Mutations in a minibinder against a B12-binding domain-containing protein

Target, a B12-binding domain-containing protein: MAAPIRILTAVPICDGHDSAINTINLEFIRHGIEVIYLGYHRSVGDIVRAAIQEDVRAIGISSYNGGHVEFFGDVVDLLRKRGASDIKVFGGGGGTITHDDAEAMKHGGVDEIFFAGTSLTEMTDYVRERYGKPRKRAGAKSPDIELAWRLTEIEDGTRRSGREKKHQTSNIKHQTSRVIGFTGPGGAGKTTLIDELVLRFLNQNPKGRIAILSHDPSVIGEGALLGDRATMINSQNDRVFMRSMATRGQAGGLSPATDDCLALLAQSNFDYVIIETVGTGQEAIPFQKKGLVDLTVLVMNPDYGSRLQLQKIVMLDLADIVVVNKSDLQRARTAHTEIEQRLEQNRRNQRLIDTVAKRHRDPGVDQLFALICRNDQETRKKR

Starting minibinder: SLEEEFERLSREALAALGMTLEEYEARFREEEGDDQPEIEENINNALMKVIVRHIQQERLAAQ

Predicted complex (target, then binder):
Amino acid sequence: MAAPIRILTAVPICDGHDSAINTINLEFIRHGIEVIYLGYHRSVGDIVRAAIQEDVRAIGISSYNGGHVEFFGDVVDLLRKRGASDIKVFGGGGGTITHDDAEAMKHGGVDEIFFAGTSLTEMTDYVRERYGKPRKRAGAKSPDIELAWRLTEIEDGTRRSGREKKHQTSNIKHQTSRVIGFTGPGGAGKTTLIDELVLRFLNQNPKGRIAILSHDPSVIGEGALLGDRATMINSQNDRVFMRSMATRGQAGGLSPATDDCLALLAQSNFDYVIIETVGTGQEAIPFQKKGLVDLTVLVMNPDYGSRLQLQKIVMLDLADIVVVNKSDLQRARTAHTEIEQRLEQNRRNQRLIDTVAKRHRDPGVDQLFALICRNDQETRKKR
Amino acid sequence: SLEEEFERLSREALAALGMTLEEYEARFREEEGDDQPEIEENINNALMKVIVRHIQQERLAAQ
């Protein structure tokens, strides 16, 4: 089966809650496209950084302001400057783009401009026809581009060099990065928690880099919404490399390609690699590959129901750290007590931390960050 | 309009969960805070996830 088309969509300038881009994204997804949705109010730099790291085929820009000619041109120019001209740009606007503007934009390197009245079918057909074919490209011009291309090759199951795929997997012992796995039920706030931890890392480590590998659900032959970047405000930074993966029909909150992609990231000189699952079912046991994930964090919402429901959550027995997020909710005290009792029965050195991840400067997130840093120090000492 | 279509899809997906759009938005504002500067964008992002889940469930049921 051919690999899904991956595109990035963004609204660089927004005059409120205009949901037109959401409808376009949904139509693309219905037709098998994996959409990296970057959200509103994104700079040229944010868009190009994400497009490169996600190795998208094209960027779709929806602009409703009179600055559209300059903005599209700036995106094209920055892609060229960064050696990523294989990534194309298309888009449109709600009636402010004139025919002359569109011609100038296309002369400047924009692939297509859709005018008001263009149907969803017409846009989708264009994306599938234009961007459904393999790219010719050679000689990545930066380490981040080379990394992004290799992640795509792994995800698509193709090795361009013909080198043995198993060499990368067999080199787990030579990881240069500390790998931290985050899992838990949907709605627990895993993505927000990760973004707050990244903020603390960036502040404490002015020259350090961190990688994030995140997952969103998809069915084989279906598109996906890859929208975690839109939540991750603090992670919009050149020292953060983020890659989004659709699960592509695999159960358990990860992708068939995840282990190999994670191993590659762990050998790519990041200080930390953070991996996040899709919200998982109670019995899911992600991160089973021996030696690949160094530290596991289970993120719980206090609203899991009852003690009987808690008994079904297998990762409570396996995680190194359990976080009760949204600890400002009424049920949080009961949840803390119930989870604490469960962890005491395990007779392991598991840690339990309460957080309110949406709260900036949350003391619980500070405590979690300090614990992660101390754990890293202790592990390095024992080696 | 594309905006009207997004509202229609939102109502359809939420109805499958036994919920109206007005109930969903009220709950979101109560849980996440009504005073966020980007509350409408955050609601739309959450609705996107609900709609995608609904699409995936419909397609699985048709198989």

All structures and binding effects here are computed predictions, so experiments might show something different.

1. What does Leu2Ala + Glu32Tyr do to the starting binder? Leu2, in helix 1, nestles against target Ala20, Thr23, Ile24 and Leu120; Glu32, in helix 2, grazes target Lys326 and Lys358. Prediction: The effect is strongly negative, and both mutations are dropped. Tyr32 leans on target Lys358, but Ala2 cannot reach Ile24 or Leu120, a plausibly costly loss of hydrophobic contact.

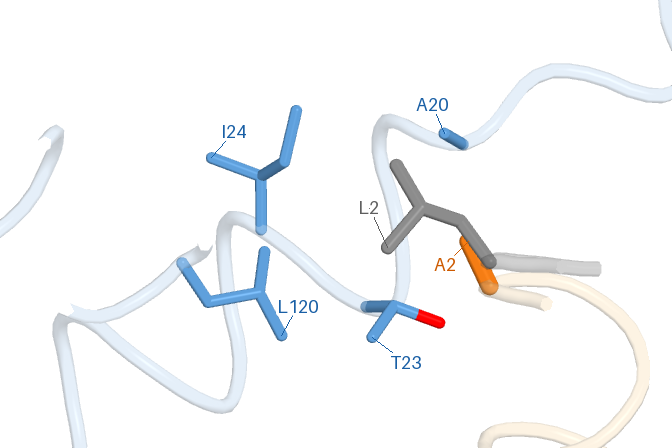
Leu2Ala, with the old side chain gray, the new one orange, and target Ala20, Thr23, Ile24 and Leu120 blue. In every panel, a dashed line is a polar contact in that particular model; the text counts only contacts that most of the models share.

2. How does Leu2Glu + Glu31Asp + Glu41Ser + Arg59Tyr compare with the start? Besides Leu2, this replaces Glu31 and Glu41, which hydrogen-bond to target Lys358 and His41 respectively, and Arg59, which pairs with target Glu222. Prediction: Its effect is negative, so the start stays. Contacts with target Ile24 and Leu120 vanish again, along with the His41 bond and Glu222 salt bridge; any of these losses could contribute.

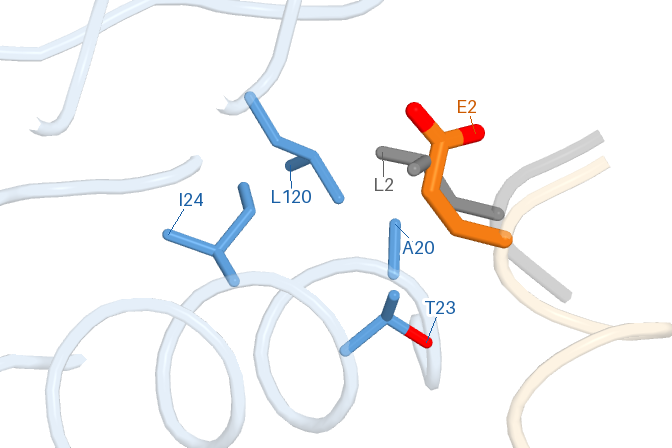
Leu2Glu beside target Ala20, Thr23, Ile24 and Leu120.

3. What about Phe6Tyr + Glu31Gln? Phe6, in helix 1, covers target Ser19, Asn22 and Leu26, while Glu31 bonds through its backbone to target Lys358. Prediction: The effect is roughly neutral, and neither mutation is kept. Both replacements preserve those contacts, probably because tyrosine retains the ring and a backbone bond needs no particular side chain.

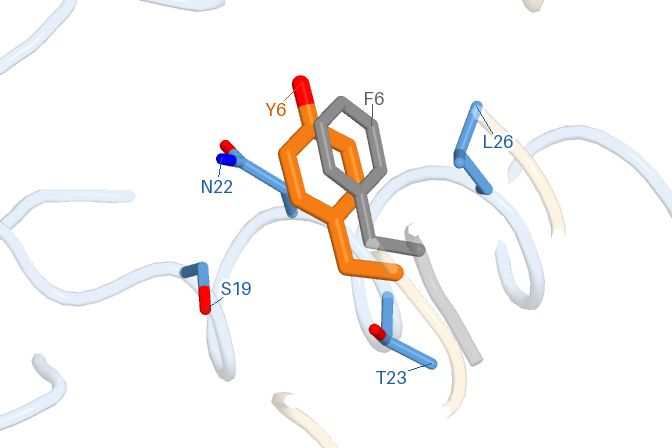
Phe6Tyr beside target Ser19, Asn22, Thr23 and Leu26.

4. What follows from Phe6Ala + Glu38Tyr + Ile55Leu + Arg59Ile? Beyond Phe6, loop residue Glu38 skims target His41; in helix 3, Ile55 and Arg59 meet target Arg30, and Arg59 also pairs with Glu222. Prediction: A positive effect makes this the best design so far. Tyr38 rests against target His41, and Leu55 reaches target Leu26. These gains may outweigh losing the Phe6 ring and the salt bridge, though no mutation can be credited alone.

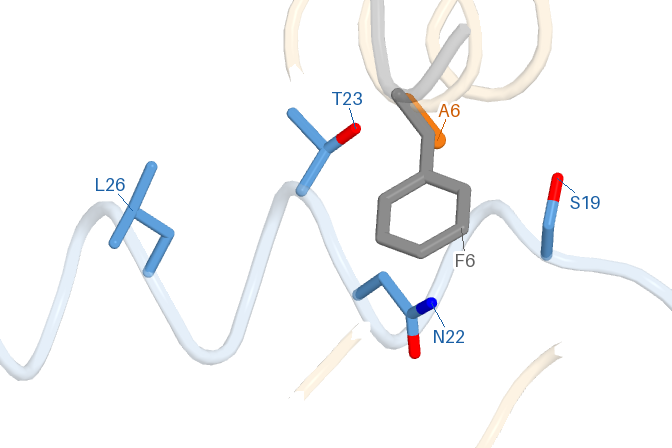
Phe6Ala beside target Ser19, Asn22, Thr23 and Leu26.

5. How does design 4 respond to Ala6Phe + Asn45Leu? Ala6 touches target Ser19; Asn45, in helix 3, hydrogen-bonds to target Tyr37 and contacts Tyr40. Prediction: The effect is positive, and both mutations join the best design so far. Phe6 regains target Asn22 and Leu26, Leu45 lies against target Tyr37, and binder Glu32 gains a salt bridge to target Lys326. Burying more nonpolar surface may explain the improvement.

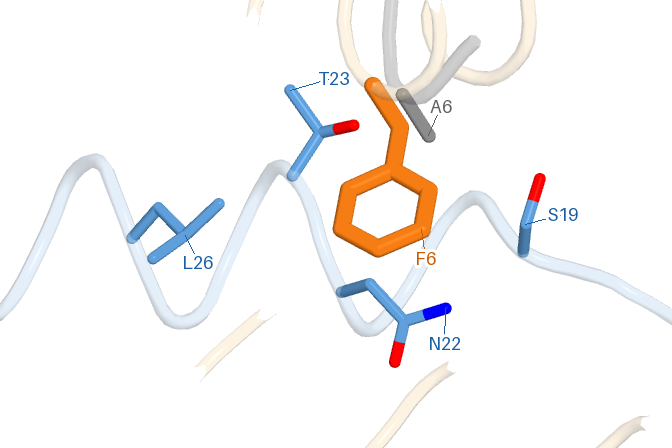
Ala6Phe beside target Ser19, Asn22, Thr23 and Leu26.

6. What does Glu3Leu + Phe6Gln + Ile51Ser + Gln56Val do to design 5? Glu3 sits near the target's similarly charged Asp18, Phe6 and Ile51 touch target Leu26, and Gln56 brushes target Ser218 and Val219. Prediction: The result is negative, and design 5 stays. Gln6 hydrogen-bonds to the target backbone but leaves Leu26, which now faces the binder's small, polar Ser51. Poorer cover for that leucine may outweigh removing the charge repulsion.

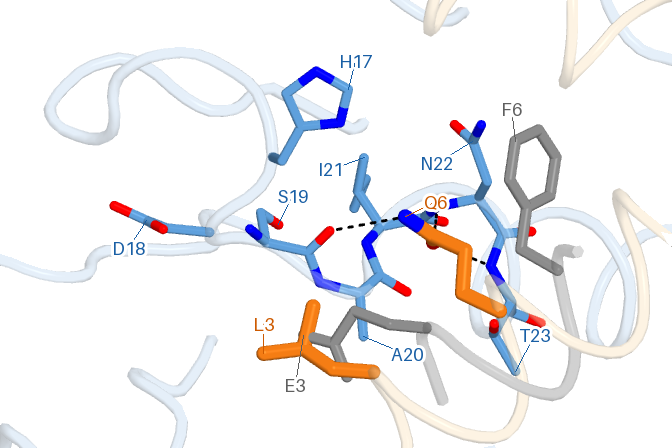
Phe6Gln + Glu3Leu along target His17 through Thr23.

7. What happens with Phe6Gln + Leu9Val + Glu31Arg + Leu55Met? Phe6 and, faintly, Leu9 touch target Leu26; Glu31 now pairs with target Lys326, and Leu55 meets target Arg30. Prediction: A strongly negative effect rules these out. Gln6 engages only target Asn22, and Arg31 puts a positive charge beside Lys326. Losing the ring and turning attraction into repulsion probably both hurt.

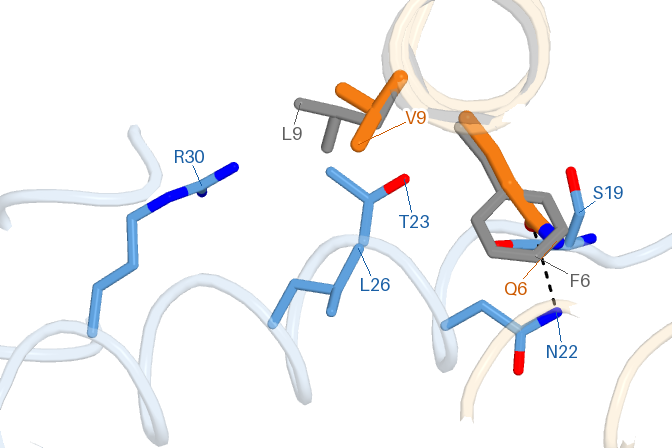
Phe6Gln + Leu9Val near target Ser19, Asn22, Thr23, Leu26 and Arg30.

8. How does Val52Met + Arg53Glu fare? In helix 3, Val52 lightly contacts target Leu26, Ile29 and Leu225, while Arg53 has no lasting target partner. Prediction: Relative to design 5, the effect is negative. Met52 presses against all three and target Val219, and Glu53 stays unengaged. These contacts do not explain the decline.

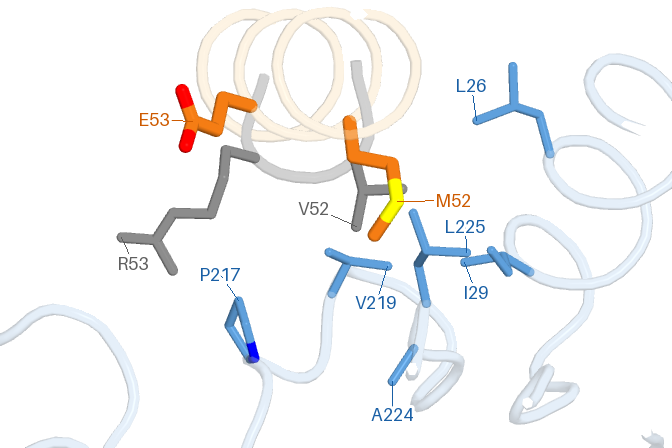
Val52Met + Arg53Glu with target Leu26, Ile29, Val219 and Leu225.

9. And Ile51Met + Ile59Asn? Ile51 lies against target Leu26, and Ile59 just reaches target Val219 and Glu222. Prediction: This pair has a negative effect and is dropped. Met51 keeps the Leu26 contact and Asn59 hydrogen-bonds to Glu222, leaving the cause unclear.

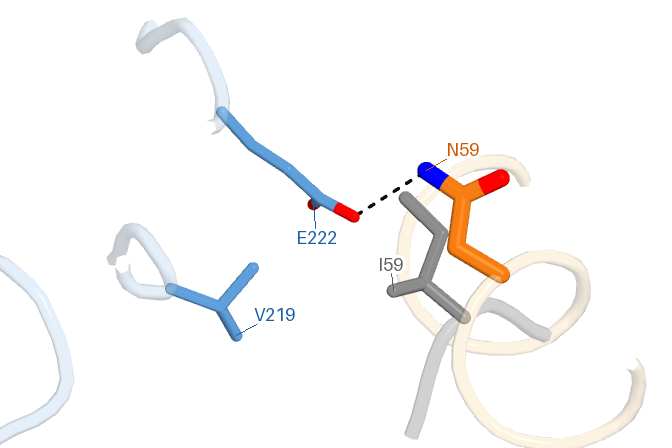
Ile59Asn beside target Val219 and Glu222.

10. What comes of Glu32Trp + Glu40Gln + Glu41Ser + Asn44Thr? Glu32 pairs with target Lys326 and Glu41 bonds to target His41; Glu40 grazes target His17, and Asn44 target Ser19 and Asn22. Prediction: The effect is large and negative, leaving design 5 in place. Trp32 rests on target Lys358 without the salt bridge, and Ser41 keeps only target Tyr40. As in design 2, losing the His41 bond may matter.

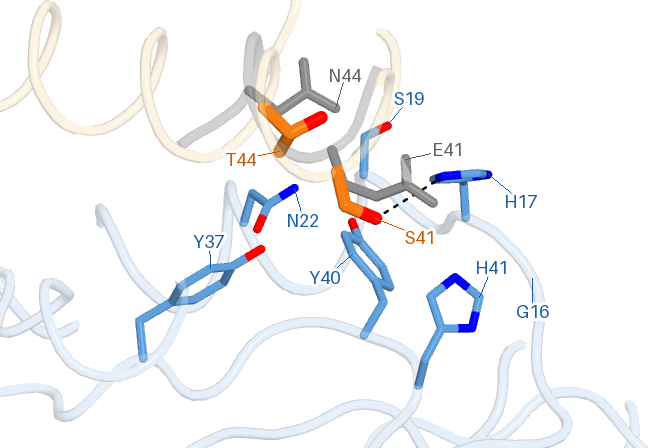
Glu41Ser + Asn44Thr near target His17, Asn22, Tyr37, Tyr40 and His41.

11. What does Glu3Leu + Tyr38Gln + Ile51Leu + Leu60Phe change? Glu3, Tyr38 and Ile51 touch target Ser19, His41 and Leu26 respectively; Leu60 makes no regular contact. Prediction: With a strongly negative effect, the set is discarded. Leu3 adds target Ala20, Leu51 keeps Leu26, and Phe60 remains unengaged. Gln38 leaves His41 and only skims target Ile233, which may contribute.

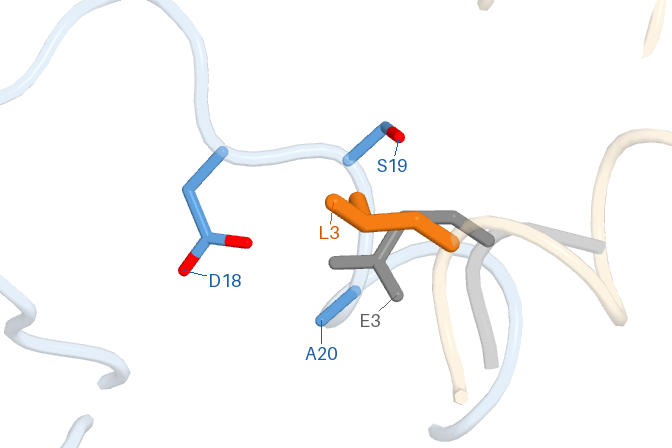
Glu3Leu beside target Asp18, Ser19 and Ala20.

12. Where does Glu25Lys + Ile59Arg lead? Glu25, in helix 2, has no consistent target partner, and Ile59 brushes target Val219 and Glu222. Prediction: The effect is about neutral, so design 5 stands. Arg59 restores the Glu222 salt bridge but approaches the target's positive Arg30, so attraction and repulsion may cancel.

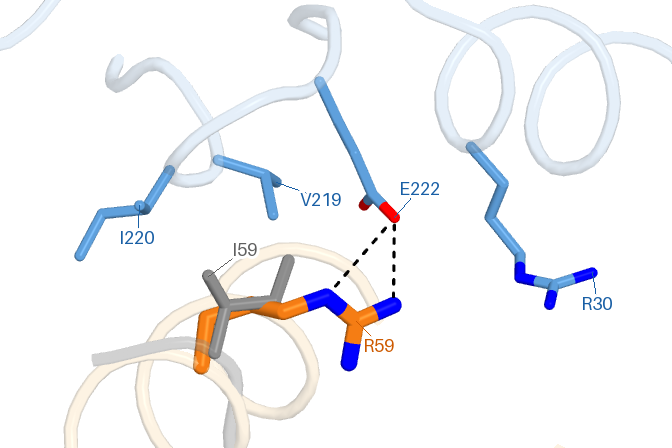
Ile59Arg near target Arg30, Val219, Ile220 and Glu222.

13. What is the effect of Met48Leu + Gln56Ala? Met48, in helix 3, sits among target Asn22, Leu26, Tyr37 and Leu225; Gln56 grazes target Ser218 and Val219. Prediction: It is negative, and neither mutation stays. Leu48 keeps the same neighbours and Ala56 meets Val219, but binder Glu32 loses its bonds to target Lys326 and Lys358. Branched leucine may seat the binder differently from flexible methionine.

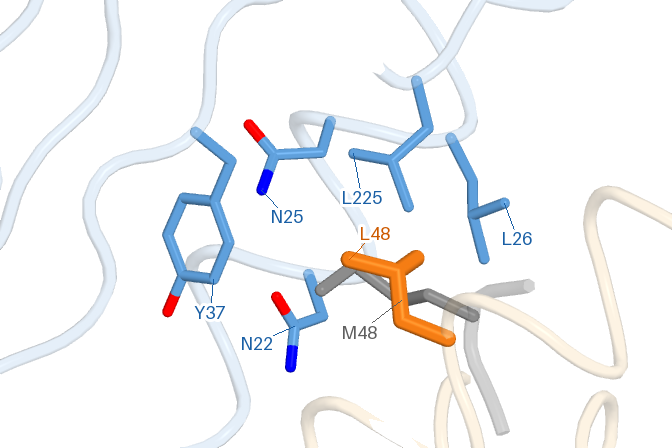
Met48Leu among target Asn22, Asn25, Leu26, Tyr37 and Leu225.

14. How about Leu2Met + Met48His + Gln56Phe + Leu60Ile? Leu2 reaches target Ile24 and Leu120, and Met48 target Leu26 and Leu225; Gln56 and Leu60 make little or no contact. Prediction: Against design 5, the effect is strongly negative. Met2 and His48 retain their neighbours, while Phe56 and Ile60 add contacts around target Val219. The contacts offer no clear cause, though polar histidine may suit its largely hydrophobic surroundings poorly.

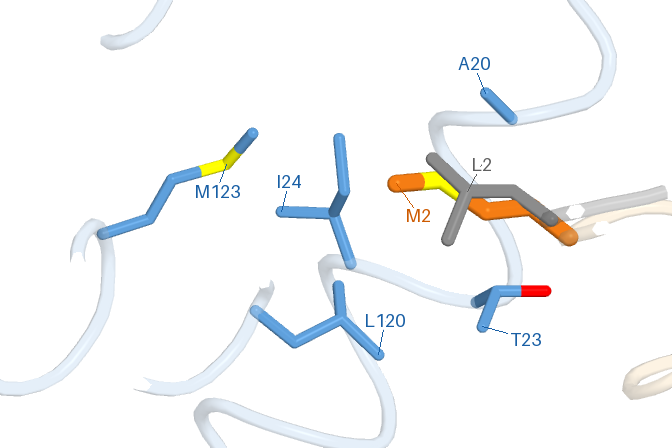
Leu2Met beside target Ala20, Thr23, Ile24, Leu120 and Met123.

15. What does Glu32Trp + Tyr38Gln do? Glu32 bonds to target Lys326 and Lys358, and Tyr38 leans on target His41. Prediction: The effect is essentially neutral, and the pair is not kept. Trp32 rests against Lys358, and Gln38 here stays with His41. This suggests that the declines in designs 10 and 11 depend on their other mutations, alone or in combination with these.

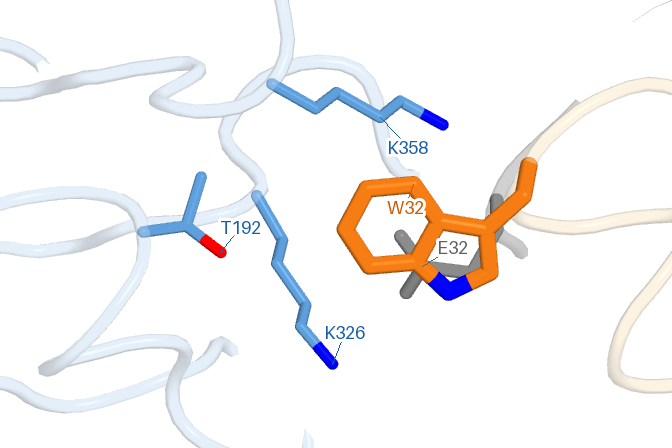
Glu32Trp near target Thr192, Lys326 and Lys358.

Design 5 is the best overall, carrying Glu38Tyr + Asn45Leu + Ile55Leu + Arg59Ile. Its predicted effect relative to the start is strongly positive, and its interface is modelled with confidence.

Final sequence: SLEEEFERLSREALAALGMTLEEYEARFREEEGDDQPYIEENINLALMKVIVRHLQQEILAAQ

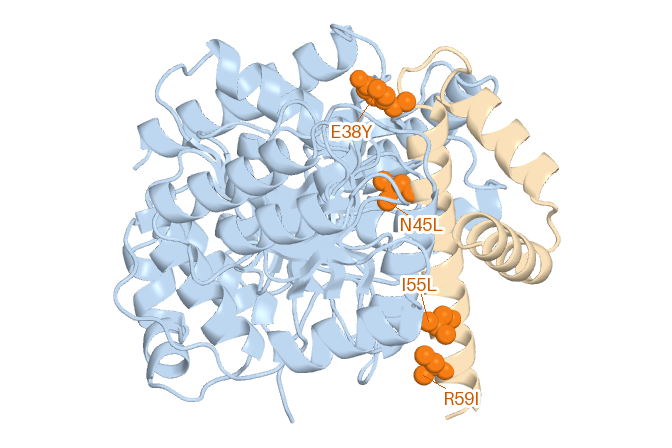
The final complex, with the target pale blue, the binder pale orange and side chains that differ from the start as orange spheres.

What does this target want from a binder? The predictions favor hydrophobic cover along the target helix spanning Ser19 to Arg30. In binder helix 1, that means leucine at position 2, reaching target Ile24 and Leu120, and preferably an aromatic ring at 6. In helix 3, it means methionine at 48 and isoleucine at 51 around target Leu26. They also favor binder Tyr38, Leu45, Leu55 and Ile59 as a group, and glutamates at 31 and 41, facing target Lys326 and His41. Binder positions 32, 38 and 59 tolerate some alternatives.

The predictions disfavor designs with alanine or glutamate at 2, glutamine at 6, arginine at 31, serine at 41, or leucine or histidine at 48, although each appears only alongside other mutations. Extra bulk at 52, 56 or 60 comes with no predicted gain in binding, even where it adds contacts.